# Editing a nanobody against a Pam3 gp18 domain protein

The target is the cyanophage baseplate Pam3 plug gp18 domain-containing protein from Formicincola oecophyllae.

Target sequence: MITIYFEPSQYTAPPFQFSCALAEDNMTVSITWNAAAGRWYFRLQDGSFETLLYRPLIASPVDYDFNLVAGLSASSIVFREATQMFEITP

Starting nanobody, numbered sequentially along the chain: QVQLQESGGGLVQAGGSLRLSCAASGTSERYLLMGWYRQAPGKEREFVATITLGGRTIYADSVKGRFTISRDNAKNTVYLQMNSLKPEDTAVYYCAVQSRSPYARLYWGQGTQVTVSS

Co-folded model of the target and the binder:
Amino acid sequence: MITIYFEPSQYTAPPFQFSCALAEDNMTVSITWNAAAGRWYFRLQDGSFETLLYRPLIASPVDYDFNLVAGLSASSIVFREATQMFEITP
Amino acid sequence: QVQLQESGGGLVQAGGSLRLSCAASGTSERYLLMGWYRQAPGKEREFVATITLGGRTIYADSVKGRFTISRDNAKNTVYLQMNSLKPEDTAVYYCAVQSRSPYARLYWGQGTQVTVSS
């Protein structure tokens, strides 16, 4: 398990971004503020930079894992509200 | 490039204590997150503890109550106080840091050996 801390900053470019190795490919995660929805969005791109998923950043409470990439990857990515960390399990 | 220097590892008897240190250099930027991972022979690297720039701490369940992470922001240094050590704590301990860059990644130290004898 690898952790990446996301400190919410104001609407500045570029978006917060990191790479992670998932079972299927080396992926790129981007976190952007969606002003129309008033919340952070989660974007997953594969090794060819094709967007596989674009969805609200849904945080998990301490006792429940909401896997942001469920149905797309055998790996998991969870954003933990209490710690503000992404938990990546390849 | 970020450079990390671990120290404080060694051989200790079960029930003993060690204090690990990791000094980070290569930029004047304060690191957003500093932490410790460990890897035992034949096992995958596992999370131990992290501490944010603001002082928030997270621990693996296996070390809660025994290990304490702290940091000195002026020195860009993270510490791991390891108490009540067990043989299963035997591993190479790696320092890791995350900068404030929008392109986030972990930078890794070379590791320090901790051996806990029974």

Every structure and binding effect described here is computed, and none is measured.

## CDR3 and the surface around target Tyr5

Each round is compared with the baseline, the best design so far, which at first is the starting nanobody. Round 1 makes P102F in CDR3, where Pro102 rests against target Pro14 and shares a backbone hydrogen bond with target Gln17. Once P102F is made, the binder is predicted to grip the target about as tightly as the baseline does, so proline stays. Phe102 repeats the same contacts, and its ring apparently finds nothing more to hold.

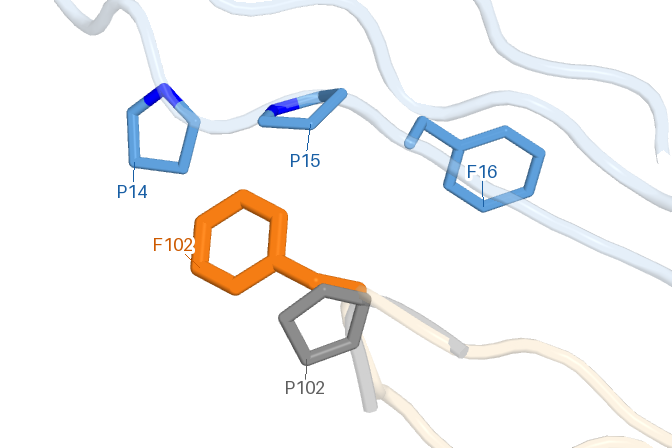
P102F is shown with the old side chain in gray, the new one in orange, and target Pro14, Pro15 and Phe16 in blue. The close-ups each come from a single predicted structure, whose polar contacts are dashed; the text goes by what most predictions agree on, which may be fewer bonds.

Round 2 makes L33F+R56Q. Leu33 in CDR1 lies against target Tyr5 and Met85, while Arg56 in CDR2 touches target Thr83 and hydrogen-bonds to its backbone. With this pair, the modelled complex seems more loosely bound, and both edits are dropped. The variant has no reliable placement on the target, so its contacts are unknown, and neither edit can be blamed individually.

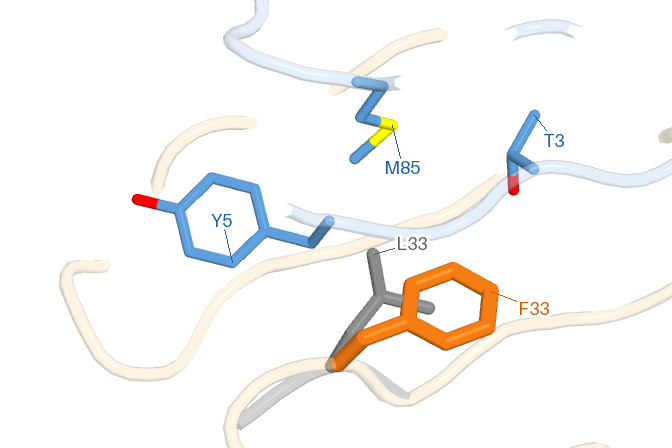
L33F is overlaid on the earlier design's pose, beside target Thr3, Tyr5 and Met85.

Round 3 makes T52Y in CDR2, where the small Thr52 touches target Tyr5. The edit is predicted to be unfavorable for binding, and threonine remains. No dependable structure emerges, but a tyrosine ring may be too large for the space beside the target's own.

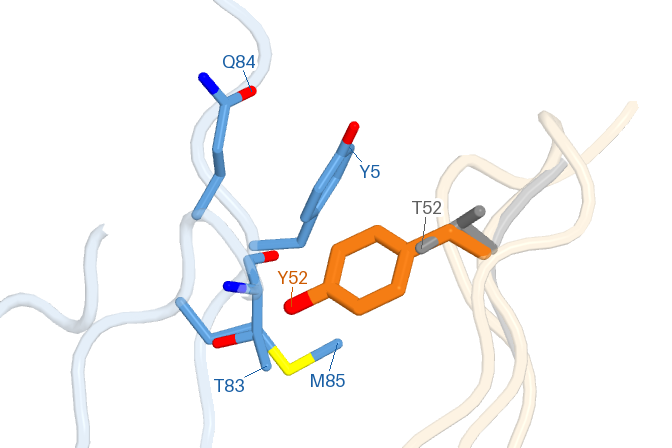
T52Y is overlaid on the earlier design's pose, near target Tyr5, Thr83, Gln84 and Met85.

Round 4 turns to Leu32 in CDR1, which contacts target Tyr5 and Glu7. Consider L32R, which tends to worsen predicted binding and is set aside. Arginine could in principle pair with the glutamate, but the binding geometry is too uncertain to tell. Leucine's compact nonpolar shape may suit the neighboring ring better.

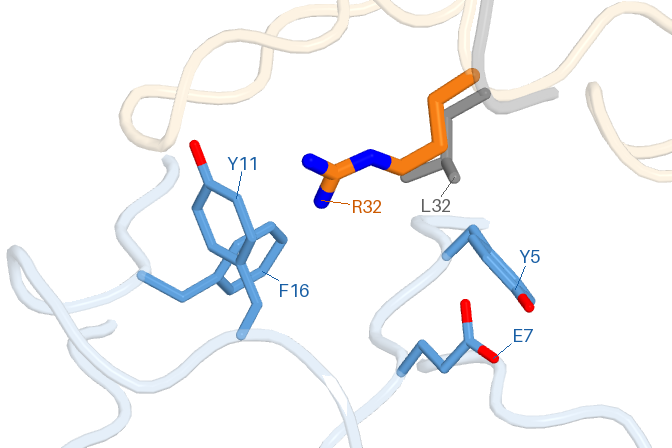
L32R appears with target Tyr5, Glu7, Tyr11 and Phe16.

## Around target Gln17, Thr83 and the first strand

Round 5 makes P102W, replacing the proline that meets target Pro14 and the backbone of Gln17. The computed verdict is improved binding, and P102W enters the baseline. Trp102 preserves those contacts and also lies against target Tyr11 and Gln17. Elsewhere, binder Leu33, Thr50 and Arg56 gain contacts with target Thr3, Met85 and Ala82, respectively. The fused rings of tryptophan probably span a surface that phenylalanine cannot, and may subtly reseat the whole binder.

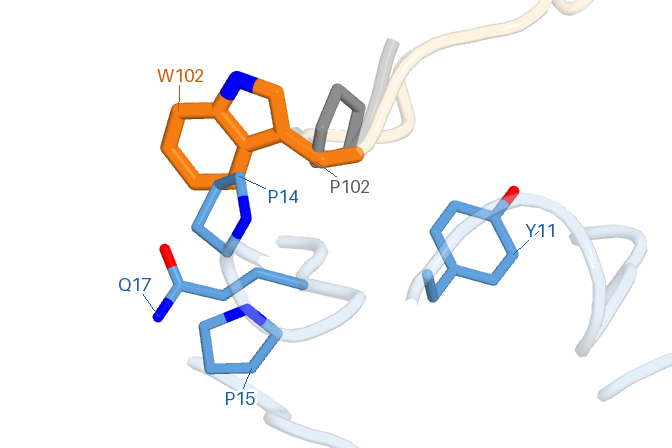
P102W appears with target Tyr11, Pro14, Pro15 and Gln17.

Round 6 makes R56Y. In this baseline, Arg56 touches target Ala82 and Thr83 and hydrogen-bonds to the Ala82 backbone. Introduced here, R56Y produces no net change in predicted binding and is not kept. Tyr56 only grazes target Ala82, which suggests that arginine's contacts bring little net benefit.

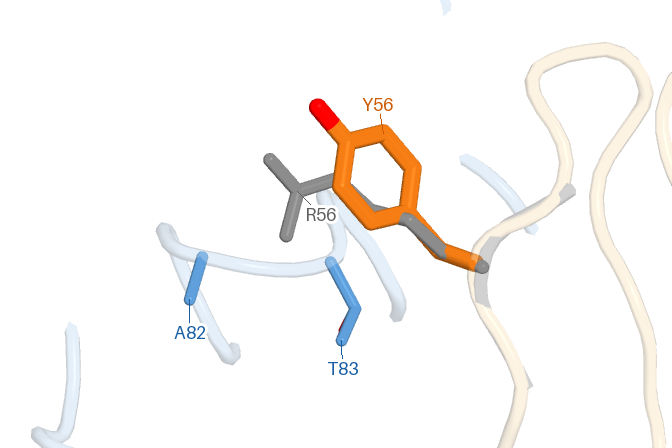
R56Y is shown beside target Ala82 and Thr83.

Round 7 makes A104P in CDR3. Ala104 sits against target Phe16, and its backbone hydrogen-bonds to that of target Gln17. Once A104P is made, the binder is expected to grip far more loosely than the baseline does, so alanine stays. The complex cannot be modelled with confidence. Proline lacks an amide hydrogen and restricts backbone shape, either of which could disrupt the pairing with the target's strand.

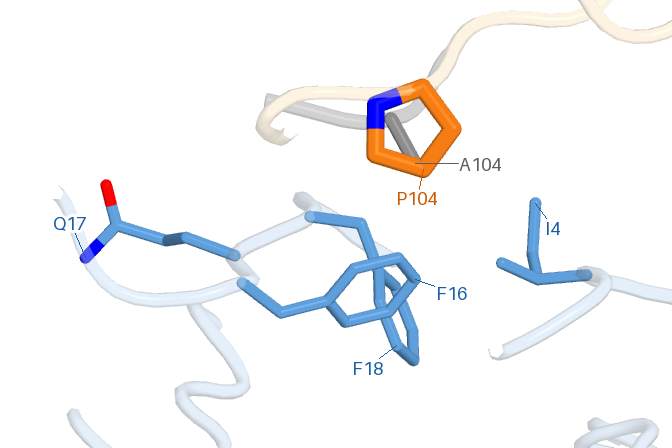
A104P is shown among target Ile4, Phe16, Gln17 and Phe18.

Round 8 makes Y103G next door. Binder Tyr103 lies along target Gln17 and Phe18 and hydrogen-bonds to Ser19. With Y103G, the predicted complex seems much more loosely bound, and the edit is discarded. No trustworthy pose results. Glycine removes the entire side chain, and its flexibility may also unsettle the backbone bonds on either side.

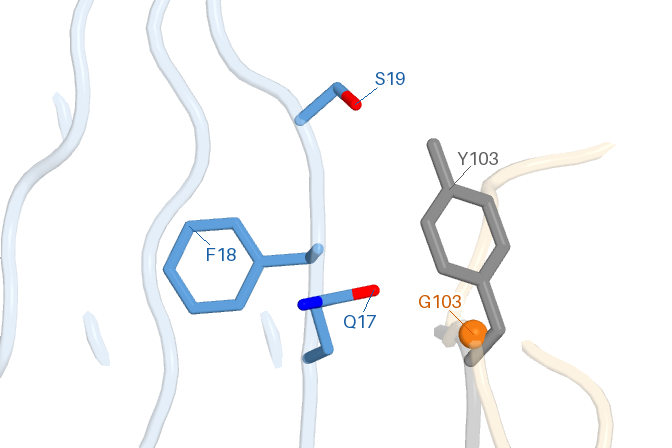
Y103G appears with target Gln17, Phe18 and Ser19.

Round 9 makes W102Y, replacing the tryptophan that touches target Tyr11, Pro14 and Gln17. The edit is computed to be unfavorable for binding, so tryptophan is retained. Tyr102 keeps only the contact with target Pro14 and the backbone bond to Gln17, while binder Thr50 and Arg56 lose touch with target Met85 and Ala82. Tyrosine thus resembles phenylalanine here, implying that reach matters more than simply being aromatic.

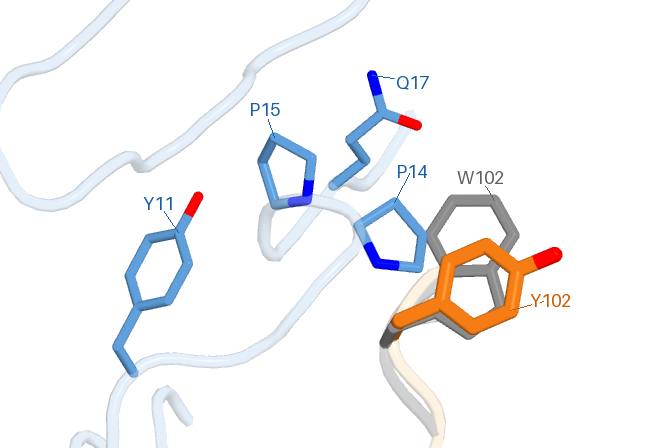
W102Y is shown near target Tyr11, Pro14, Pro15 and Gln17.

Round 10 returns to Tyr103, the binder's partner for target Gln17, Phe18 and Ser19. Consider Y103I, which tends to worsen modelled binding and is left out. Ile103 merely brushes target Gln17, and binder Thr50 loses its contact with target Met85. Together with the glycine result, this suggests that the site rewards tyrosine's long, flat ring and perhaps its hydroxyl.

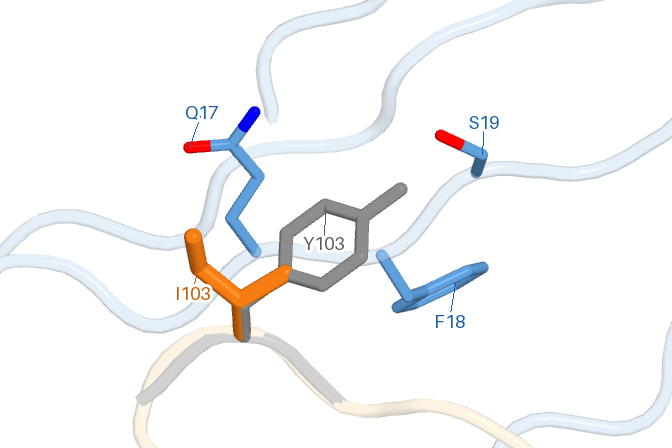
Y103I is shown beside target Gln17, Phe18 and Ser19.

Round 11 makes L106S in CDR3, where Leu106 nestles against target Ile2 and Ile4. The predicted verdict is sharply reduced binding, and leucine stays. The new contacts cannot be established, but a small polar serine would probably cover these greasy side chains poorly.

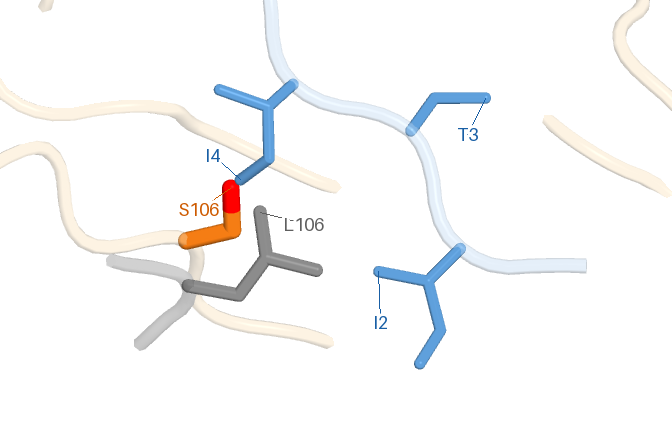
L106S appears with target Ile2, Thr3 and Ile4.

Round 12 makes L33Y, at the CDR1 leucine that now meets target Thr3, Tyr5 and Met85. Introduced into the baseline, it produces a large loss in computed binding and is dropped. The variant finds no convincing position on the target. Crowding is a plausible cause, since a rigid ring needs more room than leucine, and the earlier pair containing L33F is consistent with that reading.

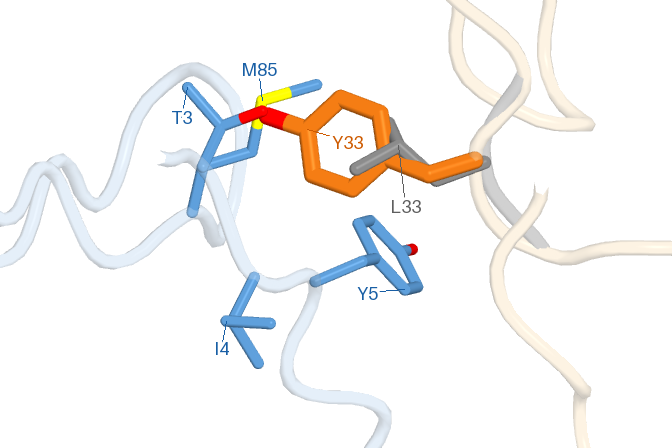
L33Y is overlaid on the earlier design's pose, with target Thr3, Ile4, Tyr5 and Met85.

## The CDR2 edge and the other loops

Round 13 makes R56I, removing the arginine that contacts target Ala82 and Thr83 and bonds to the Ala82 backbone. Once R56I is made, the binder is predicted to grip more tightly, and the edit joins P102W in the baseline. Ile56 makes only glancing contact with target Thr83, so the contacts do not explain the gain.

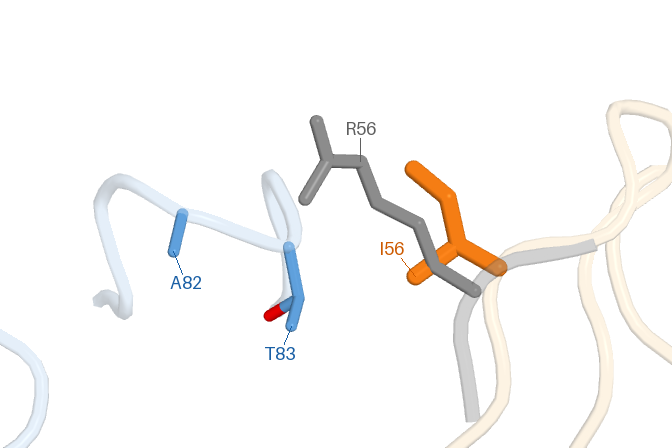
R56I is shown beside target Ala82 and Thr83.

Round 14 makes L32R+S101I. Binder Leu32 rests on target Tyr5 and Glu7, and Ser101 in CDR3 just reaches target Phe16. With both edits, the modelled complex seems far more loosely bound, and neither is kept. Arg32 still touches target Tyr5, forms a salt bridge with Glu7 and hydrogen-bonds to Gln10, while Ile101 has no lasting contact. Binder Ile56 settles against target Thr83, but binder Leu33, Thr50 and Arg100 lose their packing with target Ile4, Met85 and Glu7, respectively. The new polar bonds may not repay that lost packing, although each edit's share is unknown.

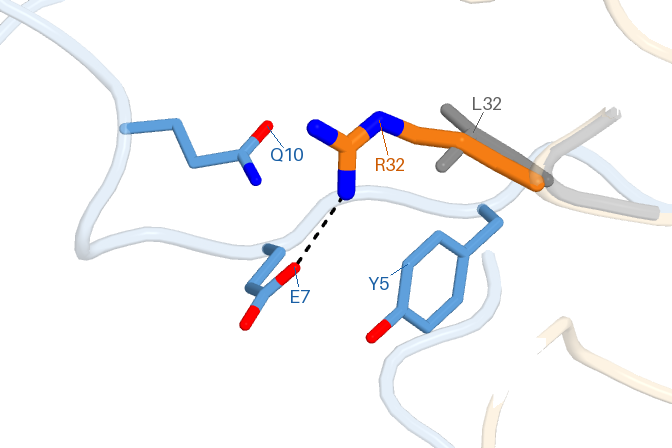
L32R appears with target Tyr5, Glu7 and Gln10.

Round 15 makes I58Q in CDR2, where Ile58 leans on target Thr83 and Met85. The edit is predicted to be unfavorable for binding, leaving the baseline unchanged. Gln58 trades those contacts for a hydrogen bond to target Glu87. Binder Ile56 gains contact with target Thr83, but binder Leu33 and Thr50 part from target Ile4 and Met85. A nonpolar side chain seems to suit the methionine's surroundings better.

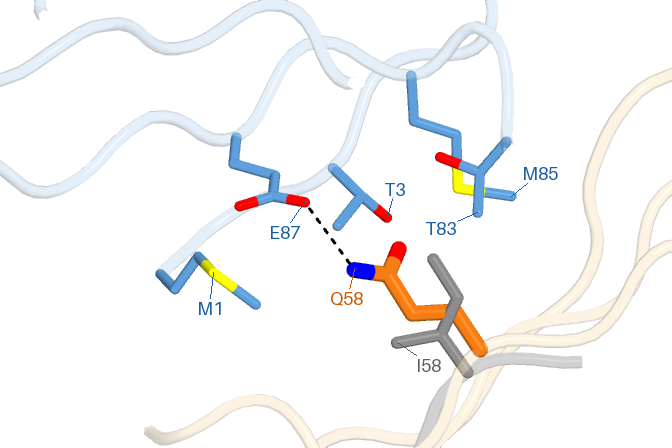
I58Q is shown among target Met1, Thr3, Thr83, Met85 and Glu87.

Round 16 stays with binder Ile58, still against target Thr83 and Met85. Consider I58L, which tends to improve computed binding and is carried forward with R56I+P102W. Leu58 lightly touches target Met1, Thr3, Met85 and Glu87. Its different branching may fit more comfortably while keeping the position nonpolar, though such faint contacts do not establish a cause.

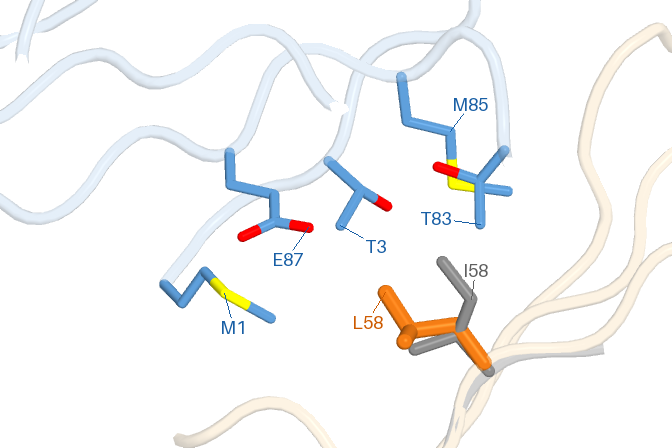
I58L is shown among target Met1, Thr3, Thr83, Met85 and Glu87.

Round 17 makes L33F+Y103T. Binder Leu33 contacts target Thr3, Ile4, Tyr5 and Met85, and binder Tyr103 engages target Gln17, Phe18 and Ser19. The computed verdict is greatly reduced binding, so the baseline stands. No reliable arrangement is found. Crowding at position 33 and loss of the ring at 103 would both fit earlier rounds, but this pair cannot separate them.

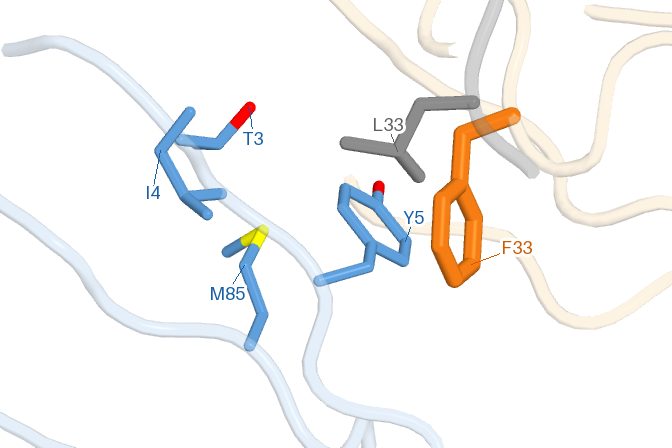
L33F appears with target Thr3, Ile4, Tyr5 and Met85.

Round 18 makes R30I+S99T. Neither Arg30 in CDR1 nor Ser99 in CDR3 touches the target consistently. Introduced into the baseline, the pair produces a gain in predicted binding and is kept. Ile30 and Thr99 also lack steady contacts, but binder Trp102 regains a contact with target Tyr11 that has lapsed in the preceding baseline. An indirect effect on loop shape is possible, and neither edit can take the credit alone.

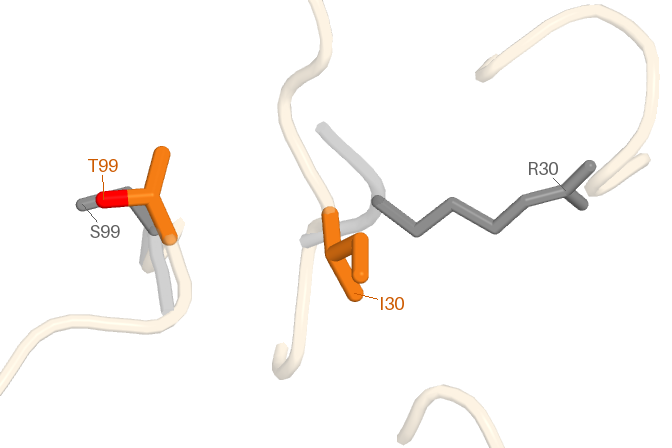
R30I+S99T is shown with no target residue close enough to draw.

## The whole interface

The best design carries R30I+R56I+I58L+S99T+P102W. It is predicted to bind far better than the starting nanobody, and its interface is modelled with confidence.

Final sequence: QVQLQESGGGLVQAGGSLRLSCAASGTSEIYLLMGWYRQAPGKEREFVATITLGGITLYADSVKGRFTISRDNAKNTVYLQMNSLKPEDTAVYYCAVQTRSWYARLYWGQGTQVTVSS

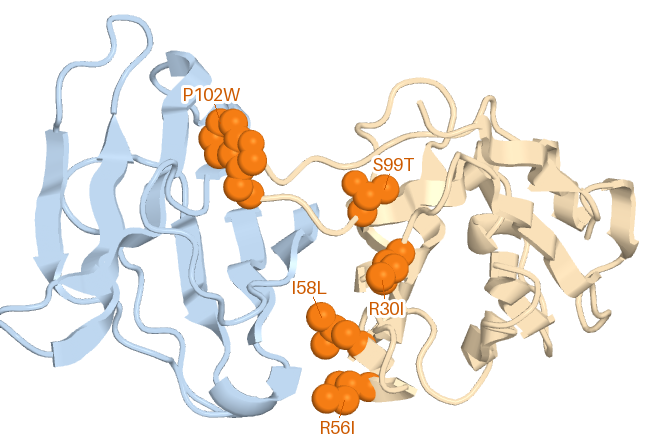
The final complex shows the target in pale blue, the binder in pale orange, and side chains that differ from the start as orange spheres.

The predictions favor a binder that covers the target's first strand, Ile2 to Tyr5, and nearby Met85 with well-fitted, largely nonpolar side chains. That means keeping leucine at binder positions 32, 33 and 106 and the small threonine at 52. Binder Tyr37, Phe47, Gln98 and Trp108 also line this strand, Thr50 touches target Met85, and Arg100 forms a salt bridge with target Glu7, but no edit tests their importance.

Around target Gln17, the models favor backbone pairing through binder positions 102 and 104, with tryptophan's reach at 102, tyrosine at 103 and alanine at 104. At the CDR2 edge they prefer aliphatic side chains, Ile56 and Leu58, and away from direct contact they prefer Ile30 and Thr99 as a pair.

The predictions argue against aromatic rings at binder positions 33 and 52, arginine at 32, smaller side chains at 102 and 103, proline at 104, and polar replacements at 58 and 106. On this target, they favor preserving close packing and backbone pairing over adding a hydrogen bond or salt bridge at their expense.